Substitutions in a minibinder against a Burkholderiaceae lysozyme

The target is a lysozyme from the bacterial family Burkholderiaceae, possibly a single domain of the full protein. Its binding site is mostly helical and mixes nonpolar side chains with polar and charged ones. All structures and outcomes here are computed, and none has been tested by experiment.

Target sequence: MHLSWWRQLDEVRQRVIANMCFNMGIDKLLGFAHMLAALKLHNFAVAAAEMKNSKWFGQVGDRAVRLCSAMSTGVMPVAAGVA

Starting binder, 91 residues: MAHLSEDEINAVVEAALAELRRDIPGQRFERPADALLQAVQSVPLGQMLSGIRRNGRRLRHDDVSQDSKNRIVDLVLDRFYEEQERAIAAR

Co-folded model of the target and the binder:
Amino acid sequence: MHLSWWRQLDEVRQRVIANMCFNMGIDKLLGFAHMLAALKLHNFAVAAAEMKNSKWFGQVGDRAVRLCSAMSTGVMPVAAGVA
Amino acid sequence: MAHLSEDEINAVVEAALAELRRDIPGQRFERPADALLQAVQSVPLGQMLSGIRRNGRRLRHDDVSQDSKNRIVDLVLDRFYEEQERAIAAR
Repeated sequence: MHLSWWRQLDEVRQRVIANMCFNMGIDKLLGFAHMLAALKLHNFAVAAAEMKNSKWFGQVGDRAVRLCSAMSTGVMPVAAGVA
Repeated sequence: MAHLSEDEINAVVEAALAELRRDIPGQRFERPADALLQAVQSVPLGQMLSGIRRNGRRLRHDDVSQDSKNRIVDLVLDRFYEEQERAIAAR
């Protein structure tokens, strides 16, 4: 159902959404209506802004920062803080 | 707030990976992220944490430290993605 348009996304954004889904559950993820609407249109800057403007963002901390960066840039962070 | 031990983290990671594998038997995915996205919809972190007991109770999502949760999420999703990469490449 929701998978059809999500599969049209590039793998980076798919991994971001899967991360959020595993963390909060599918029902809570579907409640991110503005983020999902932007994502469906491939408006990744707006989608990332909506992620930042959420209770989830404040609760998850540094992982949420990395996921917002991946959403906006299309590049997965690979242990970016490790020397 | 409960910090998980390494053994507890590993147990949750293995349980989550097992559930993710079970959700996509006989998969026809061309890309690893498609498999991941399909599988996680029925395997929420809170459910995986319930296999850990502290003081005779199941742990809940809100009972576990955010550092422990972040580590579990990273390990599960990165490992499952890599498993799917290898499986698809081997076909």

The binder's second helix lies along target Q14, A18 and C21, and its fourth runs past target R15, N19 and R63. Both meet target F22, while a binder loop reaches target R7 and E11. Each step makes substitutions in the running best, initially the starting binder, and is compared with it.

In step 1, variant L20F is predicted to preserve affinity. The leucine, in the binder's first helix, has no steady contact, whereas phenylalanine reaches target F22. However, binder A16 loses its hold on that ring and binder D74 its salt bridge to target R66. The gain and losses may cancel, and the substitution is not kept.

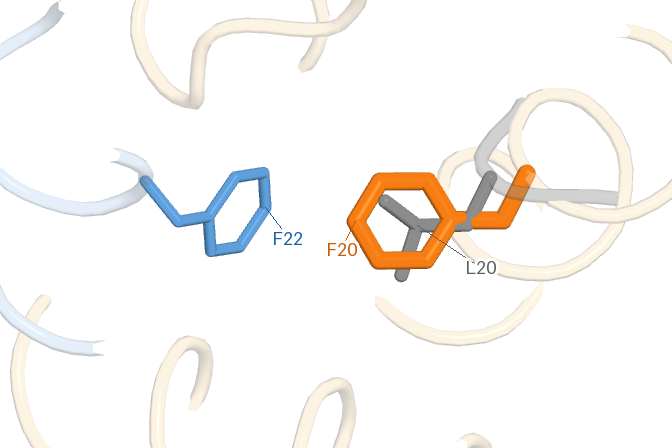
L20F beside target F22, with the old side chain gray, the new one orange and target residues blue. Each close-up shows one of several predicted models, with close polar atoms joined by dashes; the discussion ignores those that don't recur across predictions.

If we introduce L77F in step 2, the predicted result is looser binding. This fourth-helix leucine rests against target N19 and F22, and the larger ring also reaches A18. Elsewhere, binder D34 gains a salt bridge to target R7, but binder N70 no longer leans on target R63 and binder Y81 loses its hydrogen bond to target E11. The extra bulk may fit poorly among its present neighbors, and leucine stays.

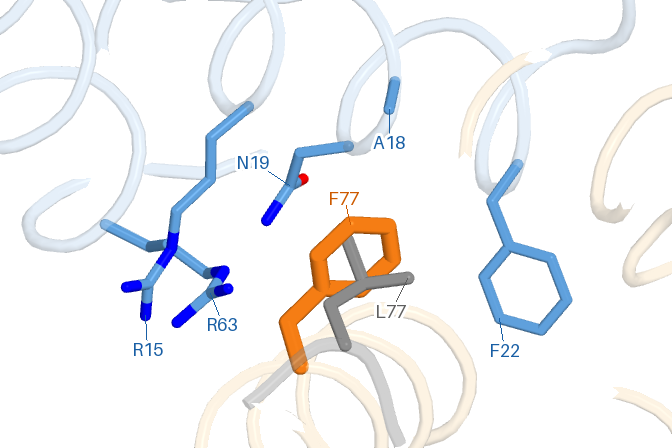
L77F with target R15, A18, N19, F22 and R63.

What V40A does in step 3 is sharply reduce predicted binding. Alanine still meets target A18, C21 and F22, as this second-helix valine did. Binder M48 also reaches F22, but binder A16, A33 and L36 lose contacts with target F22, E11 and A18, respectively. Removing two methyl groups probably leaves space that the surrounding side chains fill badly, so valine stays.

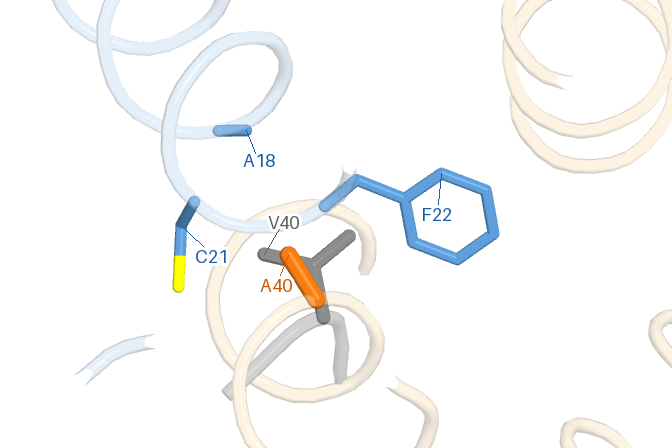
V40A with target A18, C21 and F22.

In step 4, R31Y, V40I and L45F together render the binder far less sticky in the prediction, with no reliable placement on the target. Binder R31, in a loop, had donated hydrogen bonds to the backbone of target R7 and L9 and to Q14, a network tyrosine is unlikely to reproduce. The other substitutions add bulk beside target F22. Any could be responsible, and none is kept.

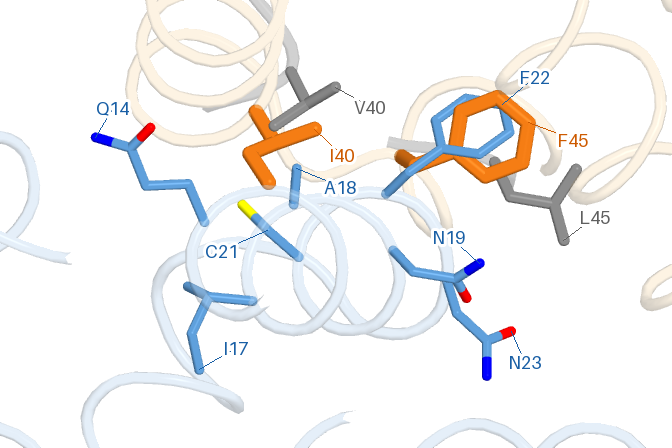
V40I and L45F laid onto the earlier design's pose, near target A18, C21, F22 and N23.

Carrying Q41K in step 5, the binder forms a predicted interaction far weaker than that of the running best. The second-helix glutamine only grazes target W6, C21 and I26, yet with lysine no dependable complex emerges. A charge may be unwelcome beside this largely nonpolar patch, although such slight contacts hardly explain so large an effect. Glutamine stays.

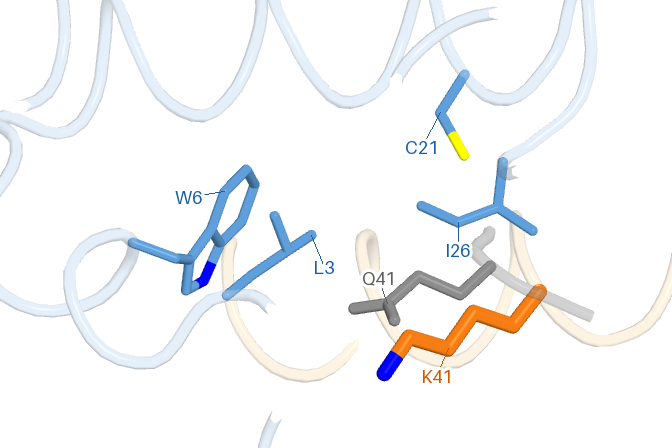
Q41K with target L3, W6, C21 and I26.

In step 6, variant D23Q is predicted to enhance affinity. Neither aspartate nor glutamine at this first-helix position holds a steady contact with the target, so the interface does not explain the gain. Glutamine generally suits a helix better, which might steady the binder itself. This variant becomes the running best.

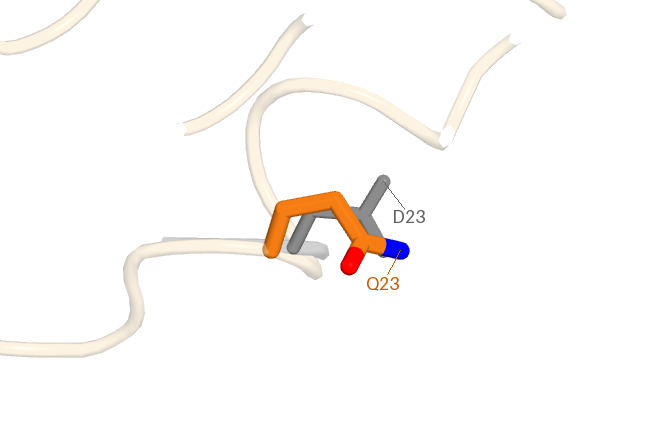
D23Q, with no target residue close enough to be drawn.

If we introduce D34A, L45F and Q66N in step 7, we see looser predicted binding. Alanine gives up the hydrogen bond from binder position 34 to target Q14. F45, in the third helix, still touches target F22 and N23 but loses leucine's backbone hydrogen bond with F22. N66 trades packing against target Q59 and V60 for a bond to the Q59 backbone, and binder R31 releases the backbone of target R7. The net loss of hydrogen bonding is a plausible cause, and the set is dropped.

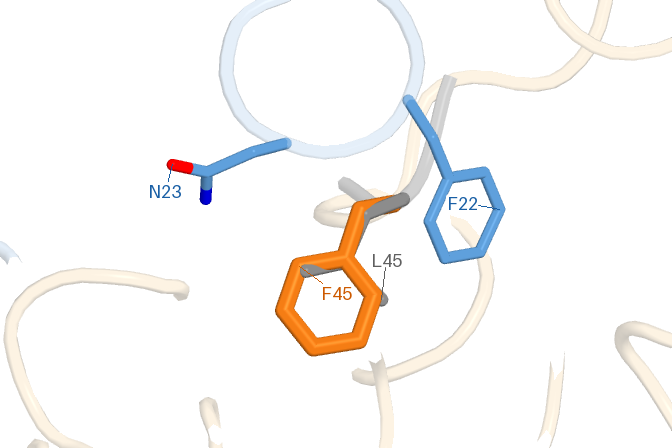
L45F with target F22 and N23.

What L36S, L45N and D78Y do in step 8 is greatly reduce predicted binding, leaving the binder's placement uncertain. The leucines had covered target A18, F22 and N23, and small polar side chains are poor replacements against the nonpolar parts of that surface. Tyrosine also removes the charge that paired binder D78 with target R15. These effects cannot be separated, and none of the substitutions is kept.

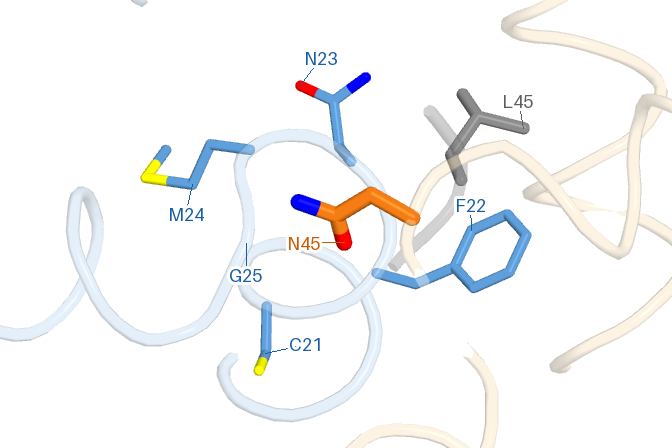
L45N with target C21, F22, N23, M24 and G25.

In step 9, R31Q, Q41R and Y81L render the binder far less sticky by prediction, and it finds no convincing position. Glutamine lacks the reach and charge of binder R31, arginine brings a charge beside target W6, and leucine cannot supply the hydrogen bond from binder Y81 to target E11. Each may contribute, and the running best stands.

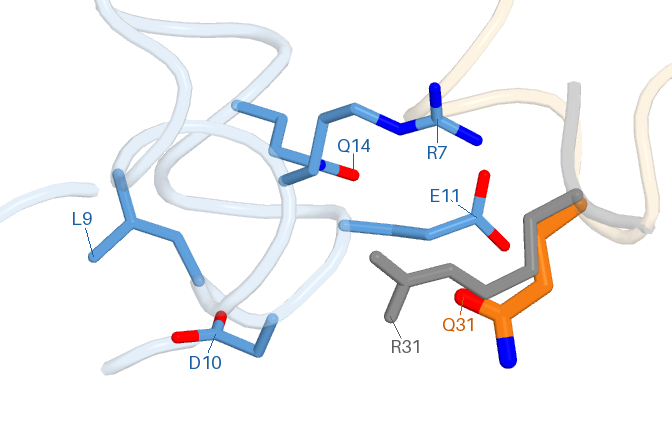
R31Q laid onto the earlier design's pose, with target R7, L9, D10, E11 and Q14.

Carrying L37R, Q41D and Y81F in step 10, the binder forms a far weaker predicted interaction, with no trustworthy arrangement of the chains. Binder L37 had nestled among target W6, Q14, I17 and A18, where an arginine would probably be costly to bury. Aspartate adds another charge near W6, and phenylalanine lacks the hydroxyl that bonded to target E11. The set is dropped without isolating a cause.

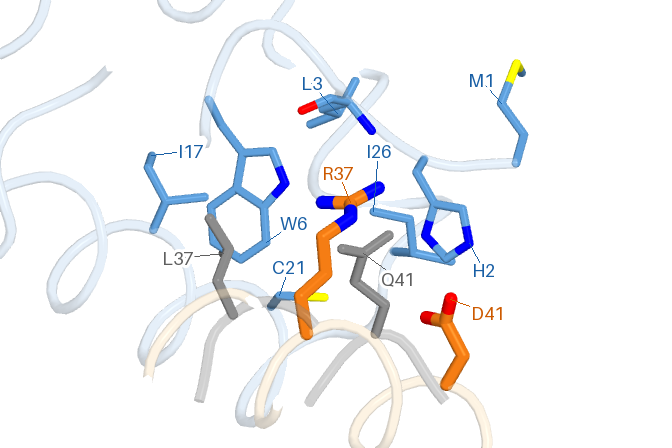
L37R and Q41D near target L3, W6, I17, C21 and I26.

In step 11, variant R31Q/H61L/D74Q is predicted to lower affinity steeply, and the complex is again poorly defined. Besides the arginine's network, it removes the histidine that bonds to the backbone of target N23 and the aspartate that pairs with target R66. Weakening polar anchors across the site at once is probably too much, and none of this carries forward.

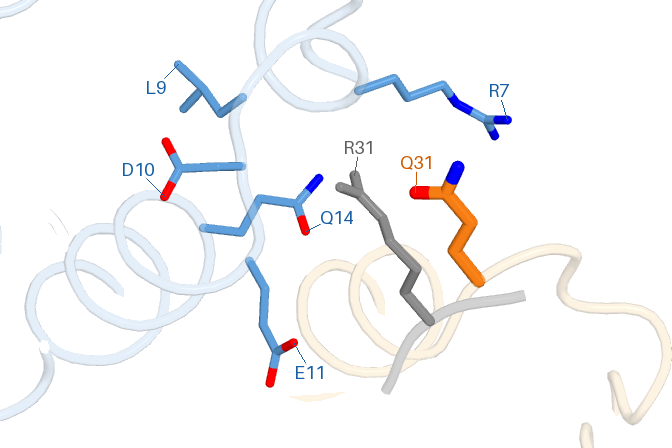
R31Q with target R7, L9, D10, E11 and Q14.

If we introduce V43L, H61R and V73A in step 12, predicted binding is far looser. Binder position 43 only brushes target F22 with either side chain, and R61 keeps the bond to the target N23 backbone while adding one to its side chain. A73 still meets target F22 and R63 but no longer N23, and binder A16 and L45 lose contact with F22 and N23, respectively. Thinner packing here may outweigh the new bond, and the set is discarded.

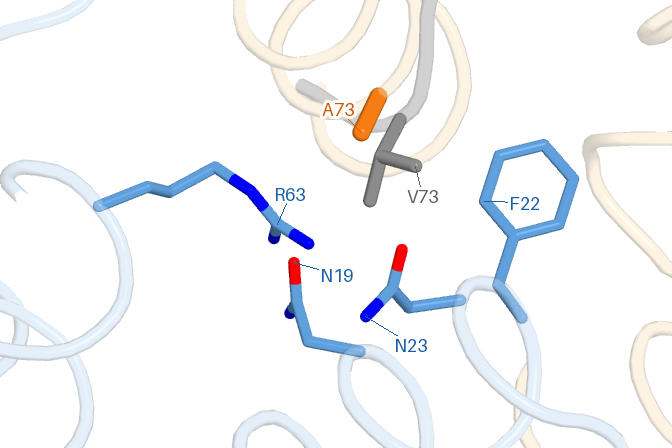
V73A with target N19, F22, N23 and R63.

What V40A, L77F and D78A do in step 13 is boost predicted binding. A40 now touches only target A18, while F77 spans A18, N19 and F22. A78 gives up the salt bridge to target R15. Binder A33 gains contact with R15 and binder V43 with F22, though binder Y81 no longer rests against target E11.

V40A and L77F each weakened predicted binding alone. Because both positions face target A18 and F22, the smaller residue may make room for the larger one. D78A and the inherited D23Q could also matter, so that pairing remains an inference. The variant becomes the running best.

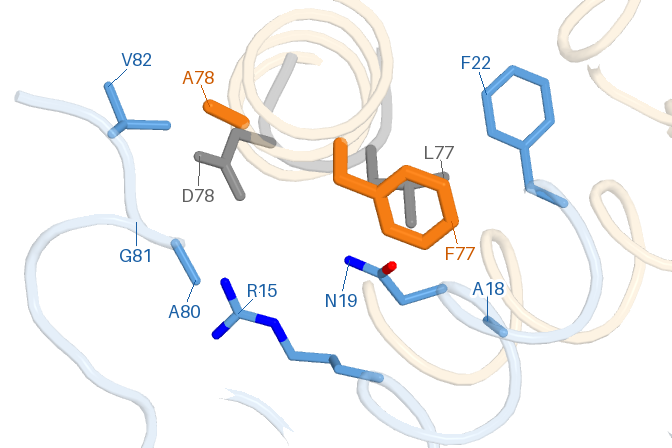
L77F and D78A near target R15, A18, N19, F22 and V82.

In step 14, R31E, D34R and Q41M render the binder far less sticky in the model. E31 forms a salt bridge with target R7 but loses arginine's hydrogen bonds. R34 abandons target Q14 for W6 and R7, placing like charges together, and M41 settles against target I26. Binder L37 also loses Q14. The new contacts apparently cannot repay the disruption around that glutamine, and the set is dropped.

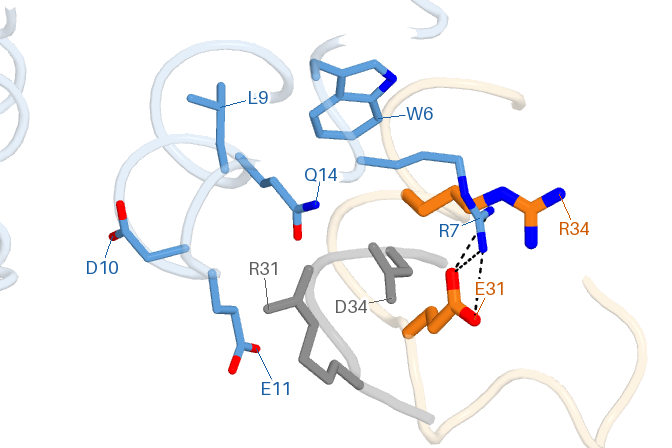
R31E and D34R with target W6, R7, L9, D10, E11 and Q14.

Carrying L20F, V73I and E85R in step 15, the binder forms a predicted interaction stronger than that of the running best. F20 again reaches target F22, and I73 adds target N23 to valine's contacts with F22 and R63. Binder position 85 has no steady contact before or after. Binder L36 and L45 lose some packing, and binder Y81 its bond to target E11. Fuller enclosure of F22 may explain the gain, though L20F alone was neutral earlier and no substitution is isolated here. All three carry forward.

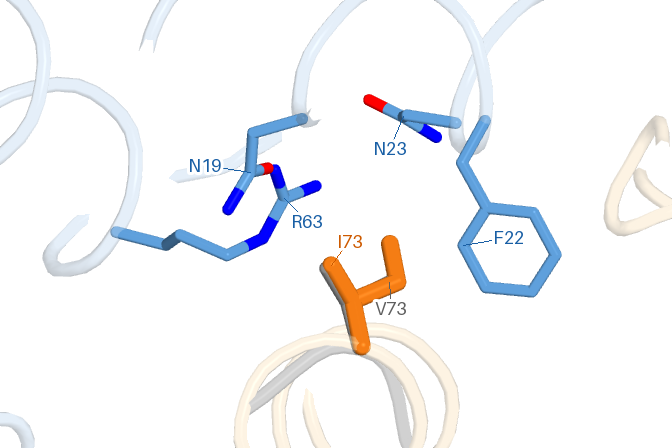
V73I with target N19, F22, N23 and R63.

In step 16, variant L36R/L75E/A78H is predicted to lower affinity greatly. L36 had only skimmed target R15 and A18, whereas arginine bonds to the backbone of target A83 but presses its charge against R15. Binder positions 75 and 78 lose their faint touch on target V82, and binder A33 loses its backbone bond to target E11 and its packing with Q14 and R15. Repulsion may be displacing the second helix, and the set is not kept.

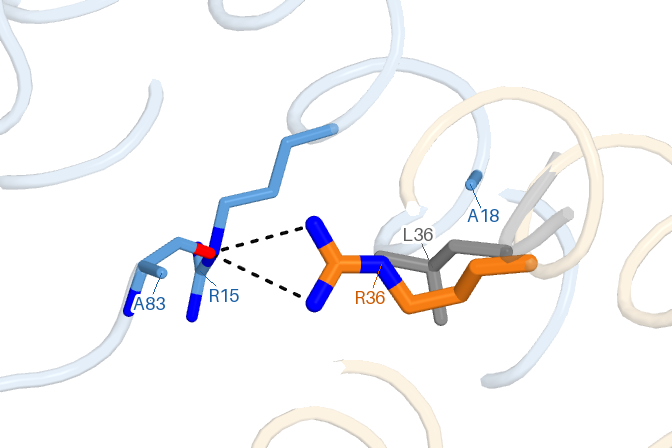
L36R with target R15, A18 and A83.

If we introduce L75F in step 17, predicted binding holds steady. This fourth-helix leucine scarcely reaches target V82, and phenylalanine finds no lasting partner. The position seems too peripheral for the added bulk to matter, so leucine stays.

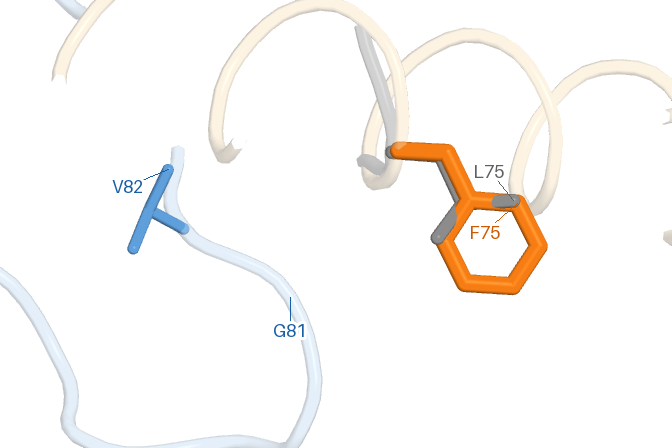
L75F with target G81 and V82.

What D34E, H61R and F77E do in step 18 is strongly reduce predicted binding. E34 leaves target Q14 to touch W6 and pair with R7, and R61 keeps only the backbone bond to target N23. E77 pairs with target R15 but gives up the ring's contacts with A18, N19 and F22, while other binder side chains shift around that patch. The salt bridges probably cannot replace the lost packing and hydrogen bonds, and the set is dropped.

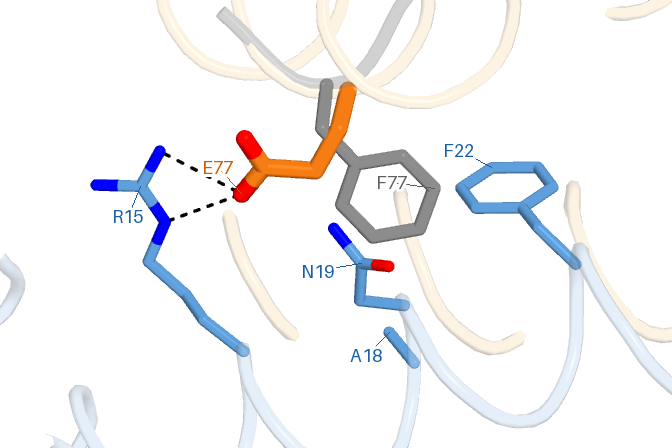
F77E with target R15, A18, N19 and F22.

In step 19, N70E renders the binder less sticky by prediction. The fourth-helix asparagine hydrogen-bonds to the backbone of target V60 and to R63, whereas glutamate merely lies against R63. Binder D74 gains a salt bridge to that arginine, but binder I73 loses contact with it. Asparagine's short amide, which can donate as well as accept hydrogen bonds, seems the better fit and is retained.

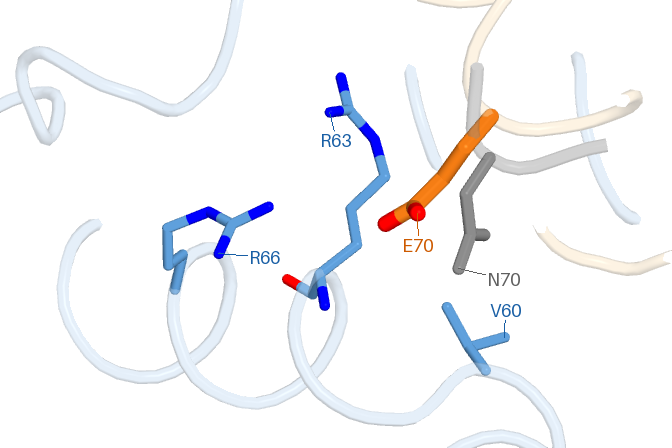
N70E with target V60, R63 and R66.

The overall best is the design from step 15, carrying L20F, D23Q, V40A, V73I, L77F, D78A and E85R. It is predicted to bind far better than the starting binder, with a confidently modelled interface.

Final sequence: MAHLSEDEINAVVEAALAEFRRQIPGQRFERPADALLQAAQSVPLGQMLSGIRRNGRRLRHDDVSQDSKNRIIDLVFARFYEEQRRAIAAR

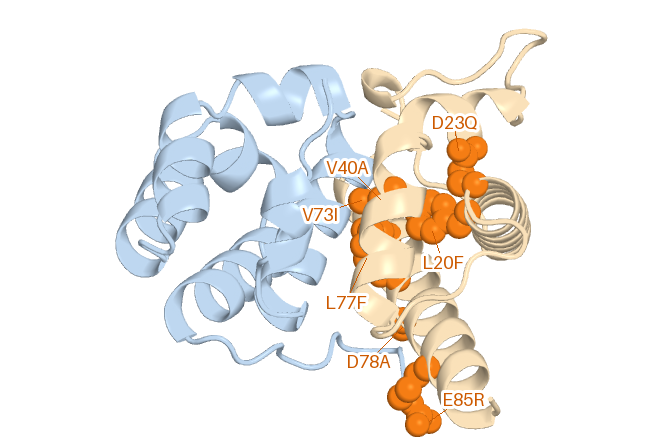
The final complex, with the target pale blue, the binder pale orange and side chains that differ from the start as orange spheres.

For this target, the predictions favor a nonpolar cradle around its F22 and A18, built from binder A16, F20, L37, A40, L45, I73, V76 and F77. Sizes need to be chosen together: alanine at 40 and phenylalanine at 77 are favored only in combination, alongside D78A. Around this core, the favored binder keeps arginine at 31 for the backbone of target R7 and L9, aspartate at 34 for Q14, histidine at 61 for N23, asparagine at 70 for V60 and R63, and aspartate at 74 for R66. Of these polar positions, only 70 is tested alone.

The predictions argue against lysine at binder position 41 and glutamate at 70. With less certainty, since the evidence comes from combined substitutions, they also disfavor polar or charged residues in the cradle, arginines placed against target R7 or R15, and new salt bridges gained at the cost of existing packing and hydrogen bonds.